Our target was ketosteroid isomerase, a bacterial enzyme. The site on it spanned helices, strands and loops, mixing charged side chains with aromatic and aliphatic ones.

The target sequence was: MKENNKIILQKANEAISKGNYEEFLQYCTNDTKWIFVGDQILNGKEAVRKWMSNEYIQPPQNEVKNLIAENDYLTAIGQIAVMNENKESIKYSYCDVWRFRDGKMAELTAFVIEYKDLKDRK

The starting binder, an antibody Fv, was: VH: EVQLVQSGAEVKKPGESLKISCKGSGYTFTDHLIGWVRQMPGKGLEWMGDIDLEHDVIYYSEKFKVQVTISADKSISTAYLQWSSLKASDTAMYYCARDMGGGIIVFEYWGQGTLVTVSS VL: DIVMTQTPLSLSVTPGQPASISCRSSQSVVSVYGRNYLHWYLQKPGQSPQLLIYEASNRYEGVPDRFSGSGSGTDFTLKISRVEAEDVGVYYCMQSKQDPITFGQGTKVEIK

I'll call its heavy chain HC and its light chain LC, each numbered sequentially. Every structure and outcome here came from computation, and none was measured. Each design was compared with its parent, the best design up to that point.

## Design 1: LC Y37T

LC Y37T was expected to weaken the complex. In CDR-L1, the tyrosine had lain against target N54 and E55, hydrogen bonding to E55 and the backbone of N54. The variant could not be placed reliably, and threonine was probably too short to reach those partners. Tyrosine stayed.

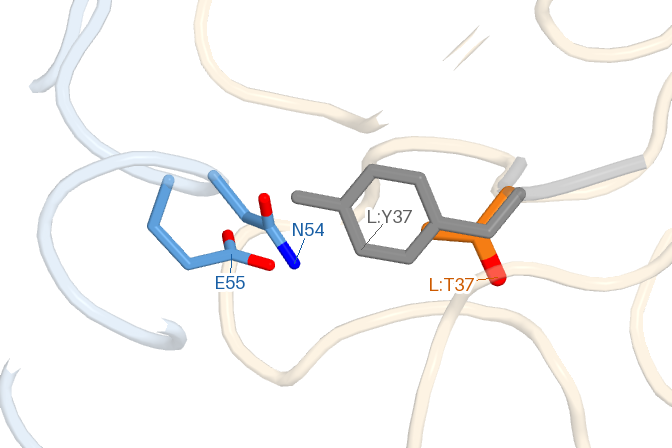
LC Y37T is shown with the old side chain in gray, the new one in orange, and target N54 and E55 in blue. These views use one predicted model apiece and draw its polar contacts as dashes; only those that persist from model to model count as bonds in the text.

## Design 2: LC V32L

Once LC V32L was made, the predicted interaction remained about as strong as the parent's. Valine in CDR-L1 had rested against target F36 and D39, and leucine kept both while also reaching V112. There seemed to be room for a larger aliphatic group but little reward, so valine was retained.

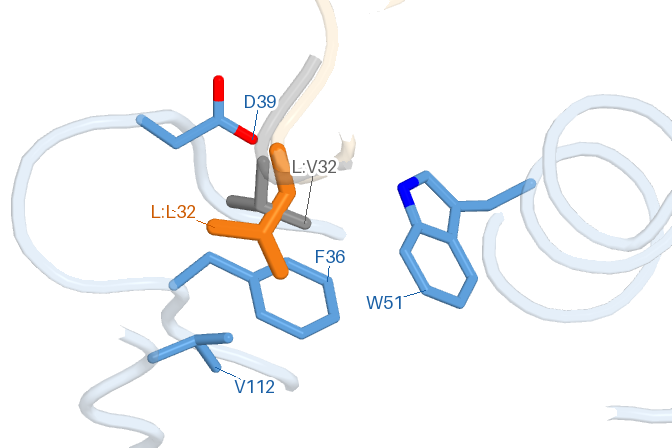
LC V32L is shown with target F36, D39, W51 and V112.

## Design 3: LC K97S

In terms of predicted binding, the LC K97S variant was impaired. This CDR-L3 lysine had formed a salt bridge with target D39, which a short, neutral serine cannot replace. That loss was the likely cause, although the variant's position on the target was uncertain. The parent stood.

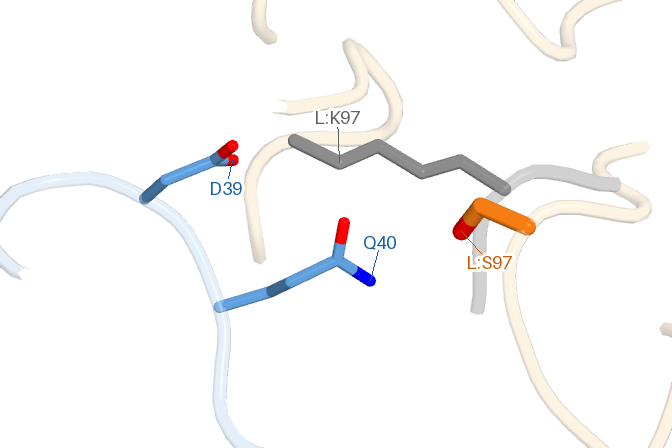
LC K97S appears beside target D39 and Q40.

## Design 4: LC V30E

For LC V30E, the affinity prediction was an improvement over the parent. Both residues only grazed target D39 from CDR-L1, so local contacts did not explain it. Elsewhere, HC H55 gained contact with target E22, and HC I105 gained a backbone hydrogen bond to target N54, perhaps through a shift in docking. This design became the parent.

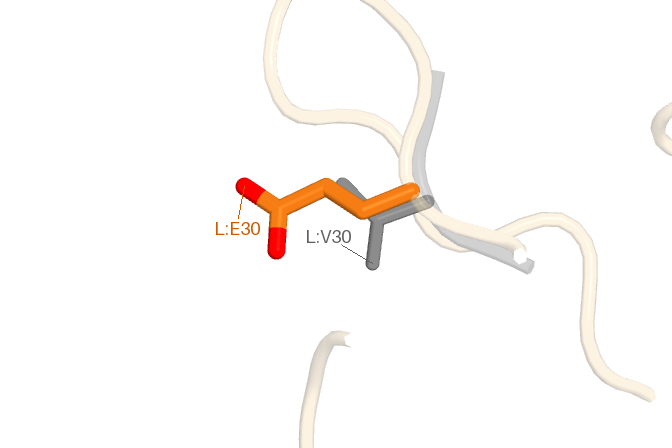
LC V30E is shown with no target residue near enough to draw.

## Design 5: LC S31R

The LC S31R variant was predicted to bind far less tightly than the parent. The small CDR-L1 serine had hydrogen bonded to target E55. Arginine might seem a natural partner for glutamate, but no dependable complex emerged, suggesting there was too little space for it. Serine was kept.

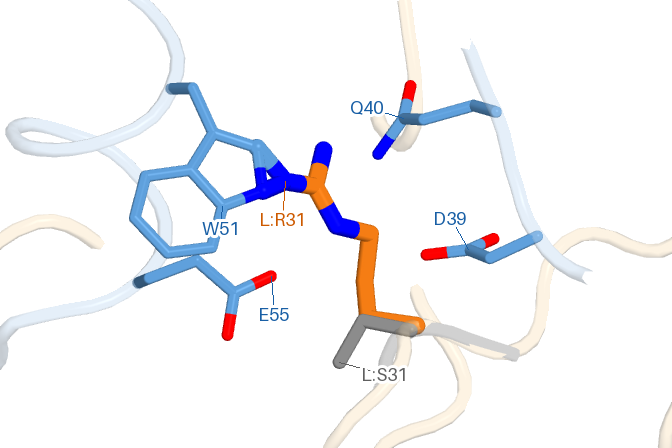
LC S31R is drawn with target D39, Q40, W51 and E55.

## Design 6: LC R35Y and LC N58Y

After LC R35Y and LC N58Y, the modelled interface looked far less stable. The CDR-L1 arginine had hydrogen bonded to the backbone of target N54 and leaned on I57, whereas LC N58 in CDR-L2 only brushed target E85 and N86. Arginine had more to lose, but the mutations were not separated and the variant's binding geometry was unclear. Neither was kept.

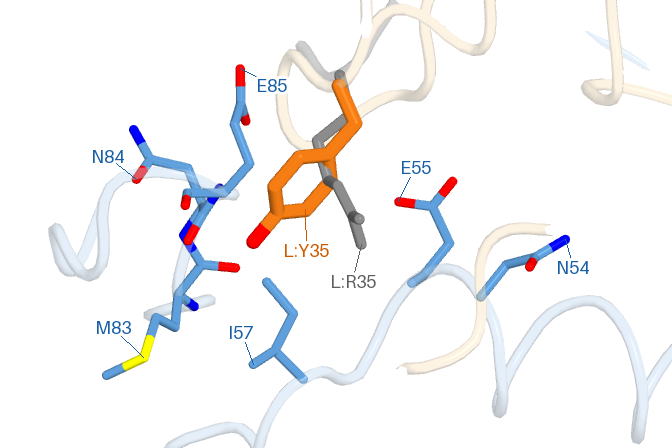
LC R35Y is overlaid on the parent's pose, near target N54, E55, I57 and N84.

## Design 7: HC D52L and LC Y33F

Together, HC D52L and LC Y33F were expected to strengthen the complex greatly. In CDR-H2, aspartate had made no consistent target contact, while leucine settled against target R49, plausibly along its aliphatic stem.

In CDR-L1, phenylalanine kept the tyrosine's contacts with target W51, E55, V82, Y92 and V112, and its backbone hydrogen bond to Y92. Shedding a hydroxyl may have suited this largely hydrophobic pocket. LC K97 lost a contact with target Q40. Neither mutation could be credited alone, and both went forward.

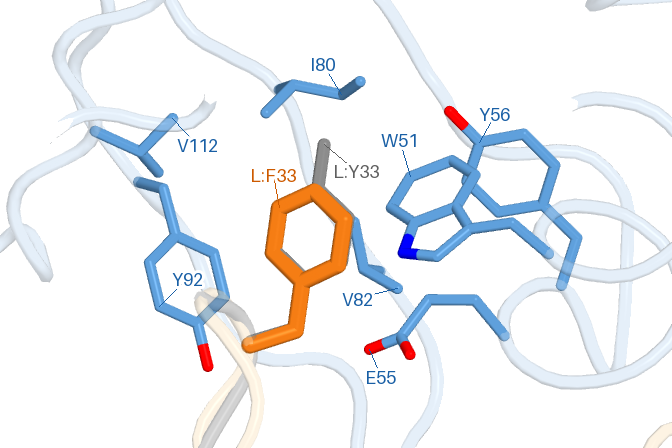
LC Y33F is shown among target W51, E55, V82, Y92 and V112.

## Design 8: LC S31R and LC R35Y

With LC S31R and LC R35Y in place, the predicted interaction was severely undermined. Serine had bonded to target E55, while the parent's arginine bonded to the backbones of target N54 and E55 and touched I57 and N84. The variant had no trustworthy placement. LC S31R had already been very costly alone, so the tyrosine's share was unknown. Both were dropped.

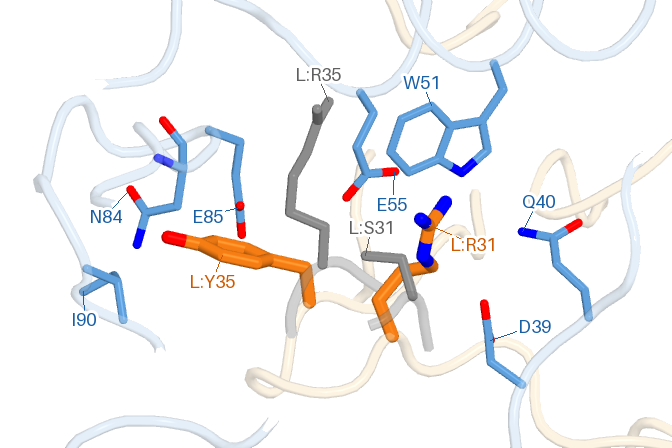
LC R35Y and LC S31R are overlaid on the parent's pose, with target D39, W51, E55 and N84.

## Design 9: HC G103K and LC E30F

Computed binding was badly impaired by HC G103K with LC E30F. The CDR-H3 glycine had skimmed target S53, N54, Y56 and I57, and lysine now lay against I57. At LC 30, phenylalanine grazed target D39 just as glutamate had. HC H55 lost contact with target R49, but these modest changes did not explain so large a decline. The parent was retained.

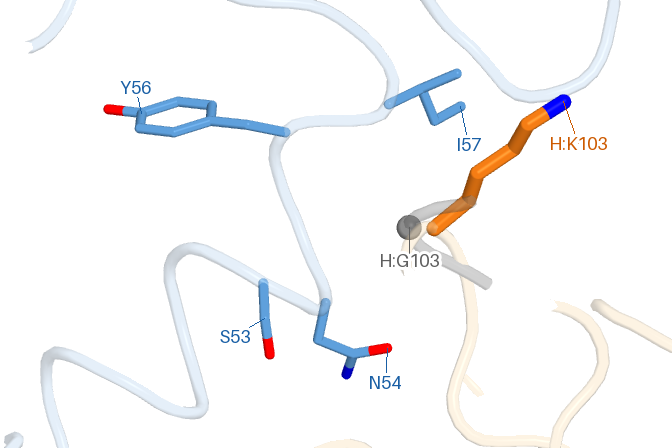
HC G103K appears with target S53, N54, Y56 and I57.

## Design 10: LC R35H

The affinity forecast for LC R35H was a steep decline from the parent. Arginine had reached the backbones of target N54 and E55 while contacting I57 and N84. Histidine, shorter and mostly neutral, probably could not span that distance, and no convincing bound arrangement was found. Arginine stayed.

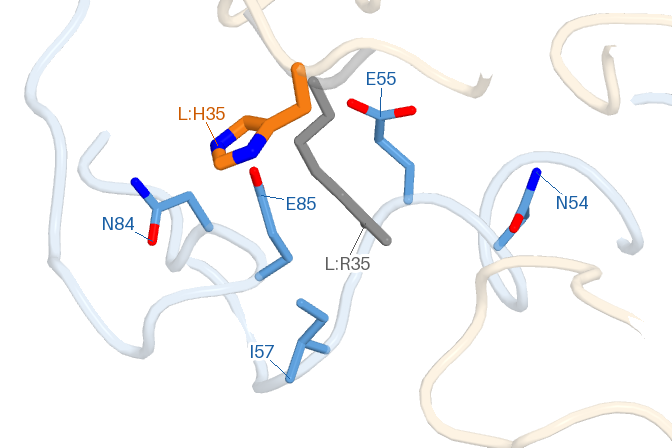
LC R35H is superimposed on the parent's pose, beside target N54, E55, I57, N84 and E85.

## Design 11: LC F33H

The LC F33H variant was expected to hold the target much less tightly. Phenylalanine had nestled among target W51, E55, V82, Y92 and V112. A smaller, polar ring presumably matched that mostly greasy surface poorly, though its contacts could not be assigned. The mutation was discarded.

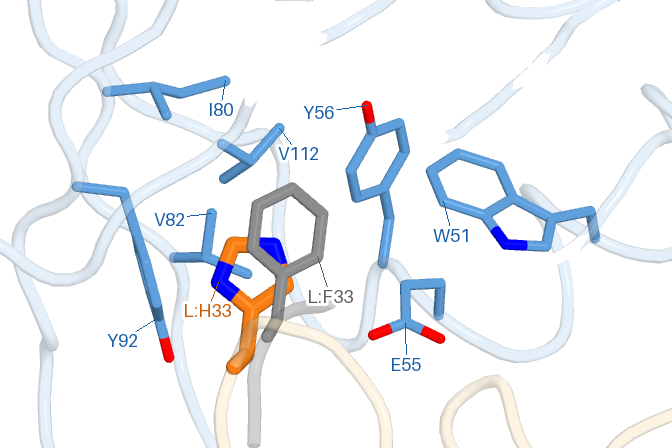
LC F33H is overlaid on the parent's pose, among target W51, V82, Y92 and V112.

## Design 12: LC F33W and LC K97A

After LC F33W and LC K97A, the interface was predicted to be much less stable. Tryptophan may have crowded the pocket around target Y92, and alanine removed the charge that paired with target D39. With no reliable structure, either or both could have been responsible. Neither went forward.

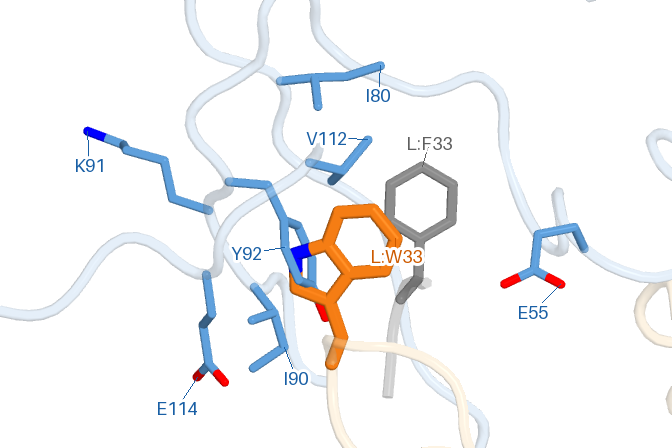
LC F33W is laid onto the parent's pose, with target E55, I80, Y92 and V112.

## Design 13: LC Y37H

LC Y37H was expected to strengthen the complex. Histidine kept the contact with target N54 and the hydrogen bond to target E55, giving up tyrosine's packing against E55 and its bond to the N54 backbone. Those losses did not explain a gain. Perhaps the compact ring fitted more comfortably while still reaching farther than threonine could. This design became the parent.

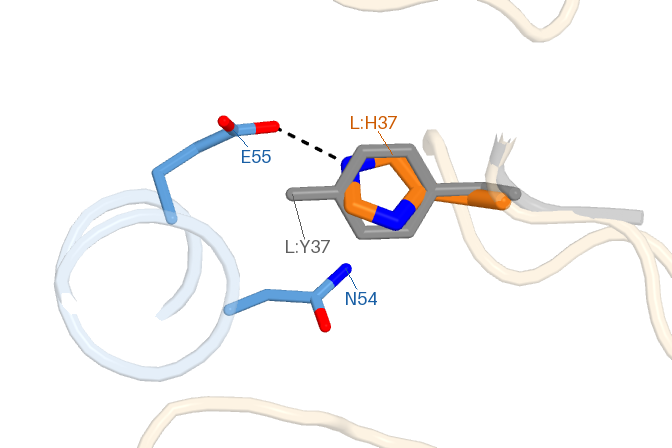
LC Y37H is shown beside target N54 and E55.

## Design 14: HC L52D and LC S31K

Once HC L52D and LC S31K were made, the modelled interaction was greatly weakened. Leucine had rested on target R49 and serine had bonded to target E55, but the variant could not be positioned with confidence. Lysine may have been too bulky, as suspected for arginine at LC 31, although its effect was not isolated. Both were set aside.

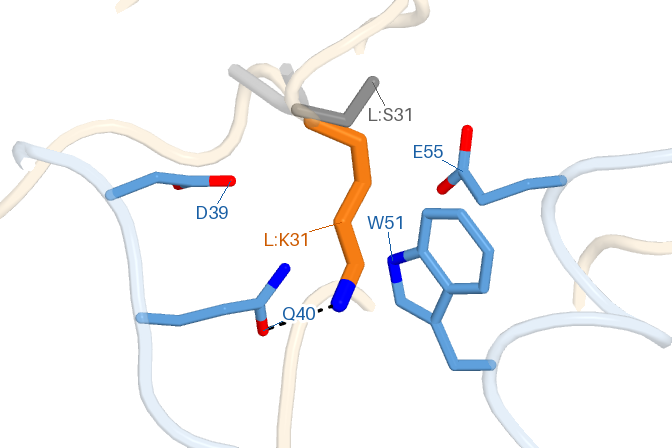
LC S31K is drawn with target D39, Q40, W51 and E55.

## Design 15: HC L52H

Predicted binding was essentially unchanged by HC L52H. Histidine lay against target K50, where leucine had used R49. Meanwhile, HC H55 lost its hydrogen bond to target E22 and its contact with R49, and HC V57 lost contact with target E46. This region appeared to tolerate some rearrangement, and leucine was kept.

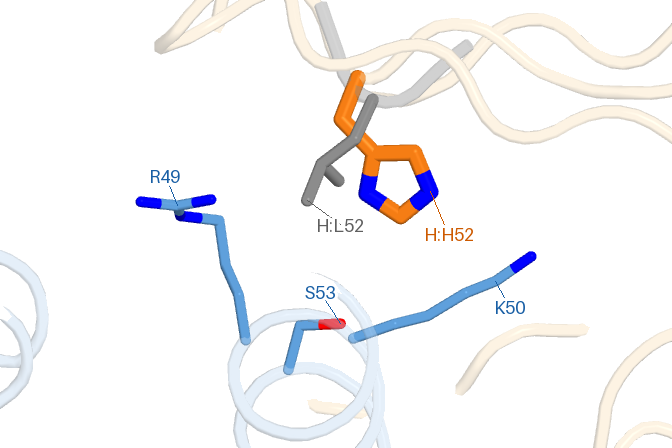
HC L52H appears with target R49, K50 and S53.

## The overall result

Design 13 ranked best, carrying HC D52L with LC V30E, Y33F and Y37H, and it was predicted to bind far better than the start.

Its sequence was: VH: EVQLVQSGAEVKKPGESLKISCKGSGYTFTDHLIGWVRQMPGKGLEWMGDILLEHDVIYYSEKFKVQVTISADKSISTAYLQWSSLKASDTAMYYCARDMGGGIIVFEYWGQGTLVTVSS VL: DIVMTQTPLSLSVTPGQPASISCRSSQSVESVFGRNHLHWYLQKPGQSPQLLIYEASNRYEGVPDRFSGSGSGTDFTLKISRVEAEDVGVYYCMQSKQDPITFGQGTKVEIK

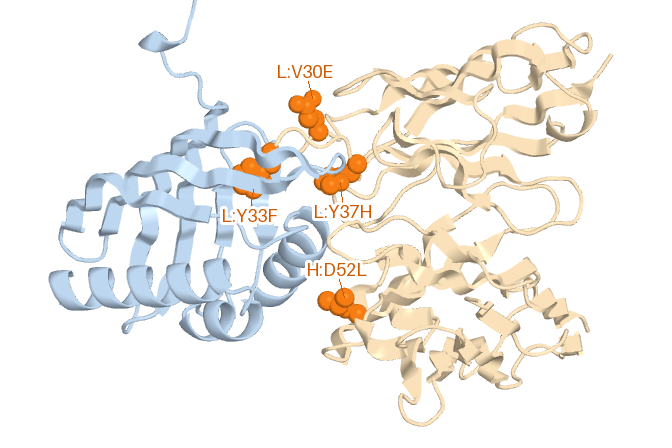
The whole final complex is shown with the target in pale blue, the binder in pale orange, and side chains that differ from the start as orange spheres.

So what did this target want? The predictions favored a closely fitted CDR-L1. That meant phenylalanine at LC 33 in the hydrophobic pocket, a small serine at LC 31 and a compact polar ring at LC 37 bonding to target E55, and a long arginine at LC 35 reaching the target backbone. LC 32 accepted valine or leucine, and glutamate was preferred to valine at LC 30 for unclear reasons.

Around that loop, the favored design paired charges: LC K97 with target D39, and LC D99 and HC D50 with target K50. HC H55, V57 and Y59 covered the helical surface at target E22, E46, R49 and K50, with leucine or histidine acceptable at HC 52. HC I104 and I105 added aliphatic contacts with target I57, K50 and N54.

The predictions argued against long basic residues at LC 31, histidine at LC 33 or LC 35, a side chain as short as threonine at LC 37, and giving up the positive charge at LC 97.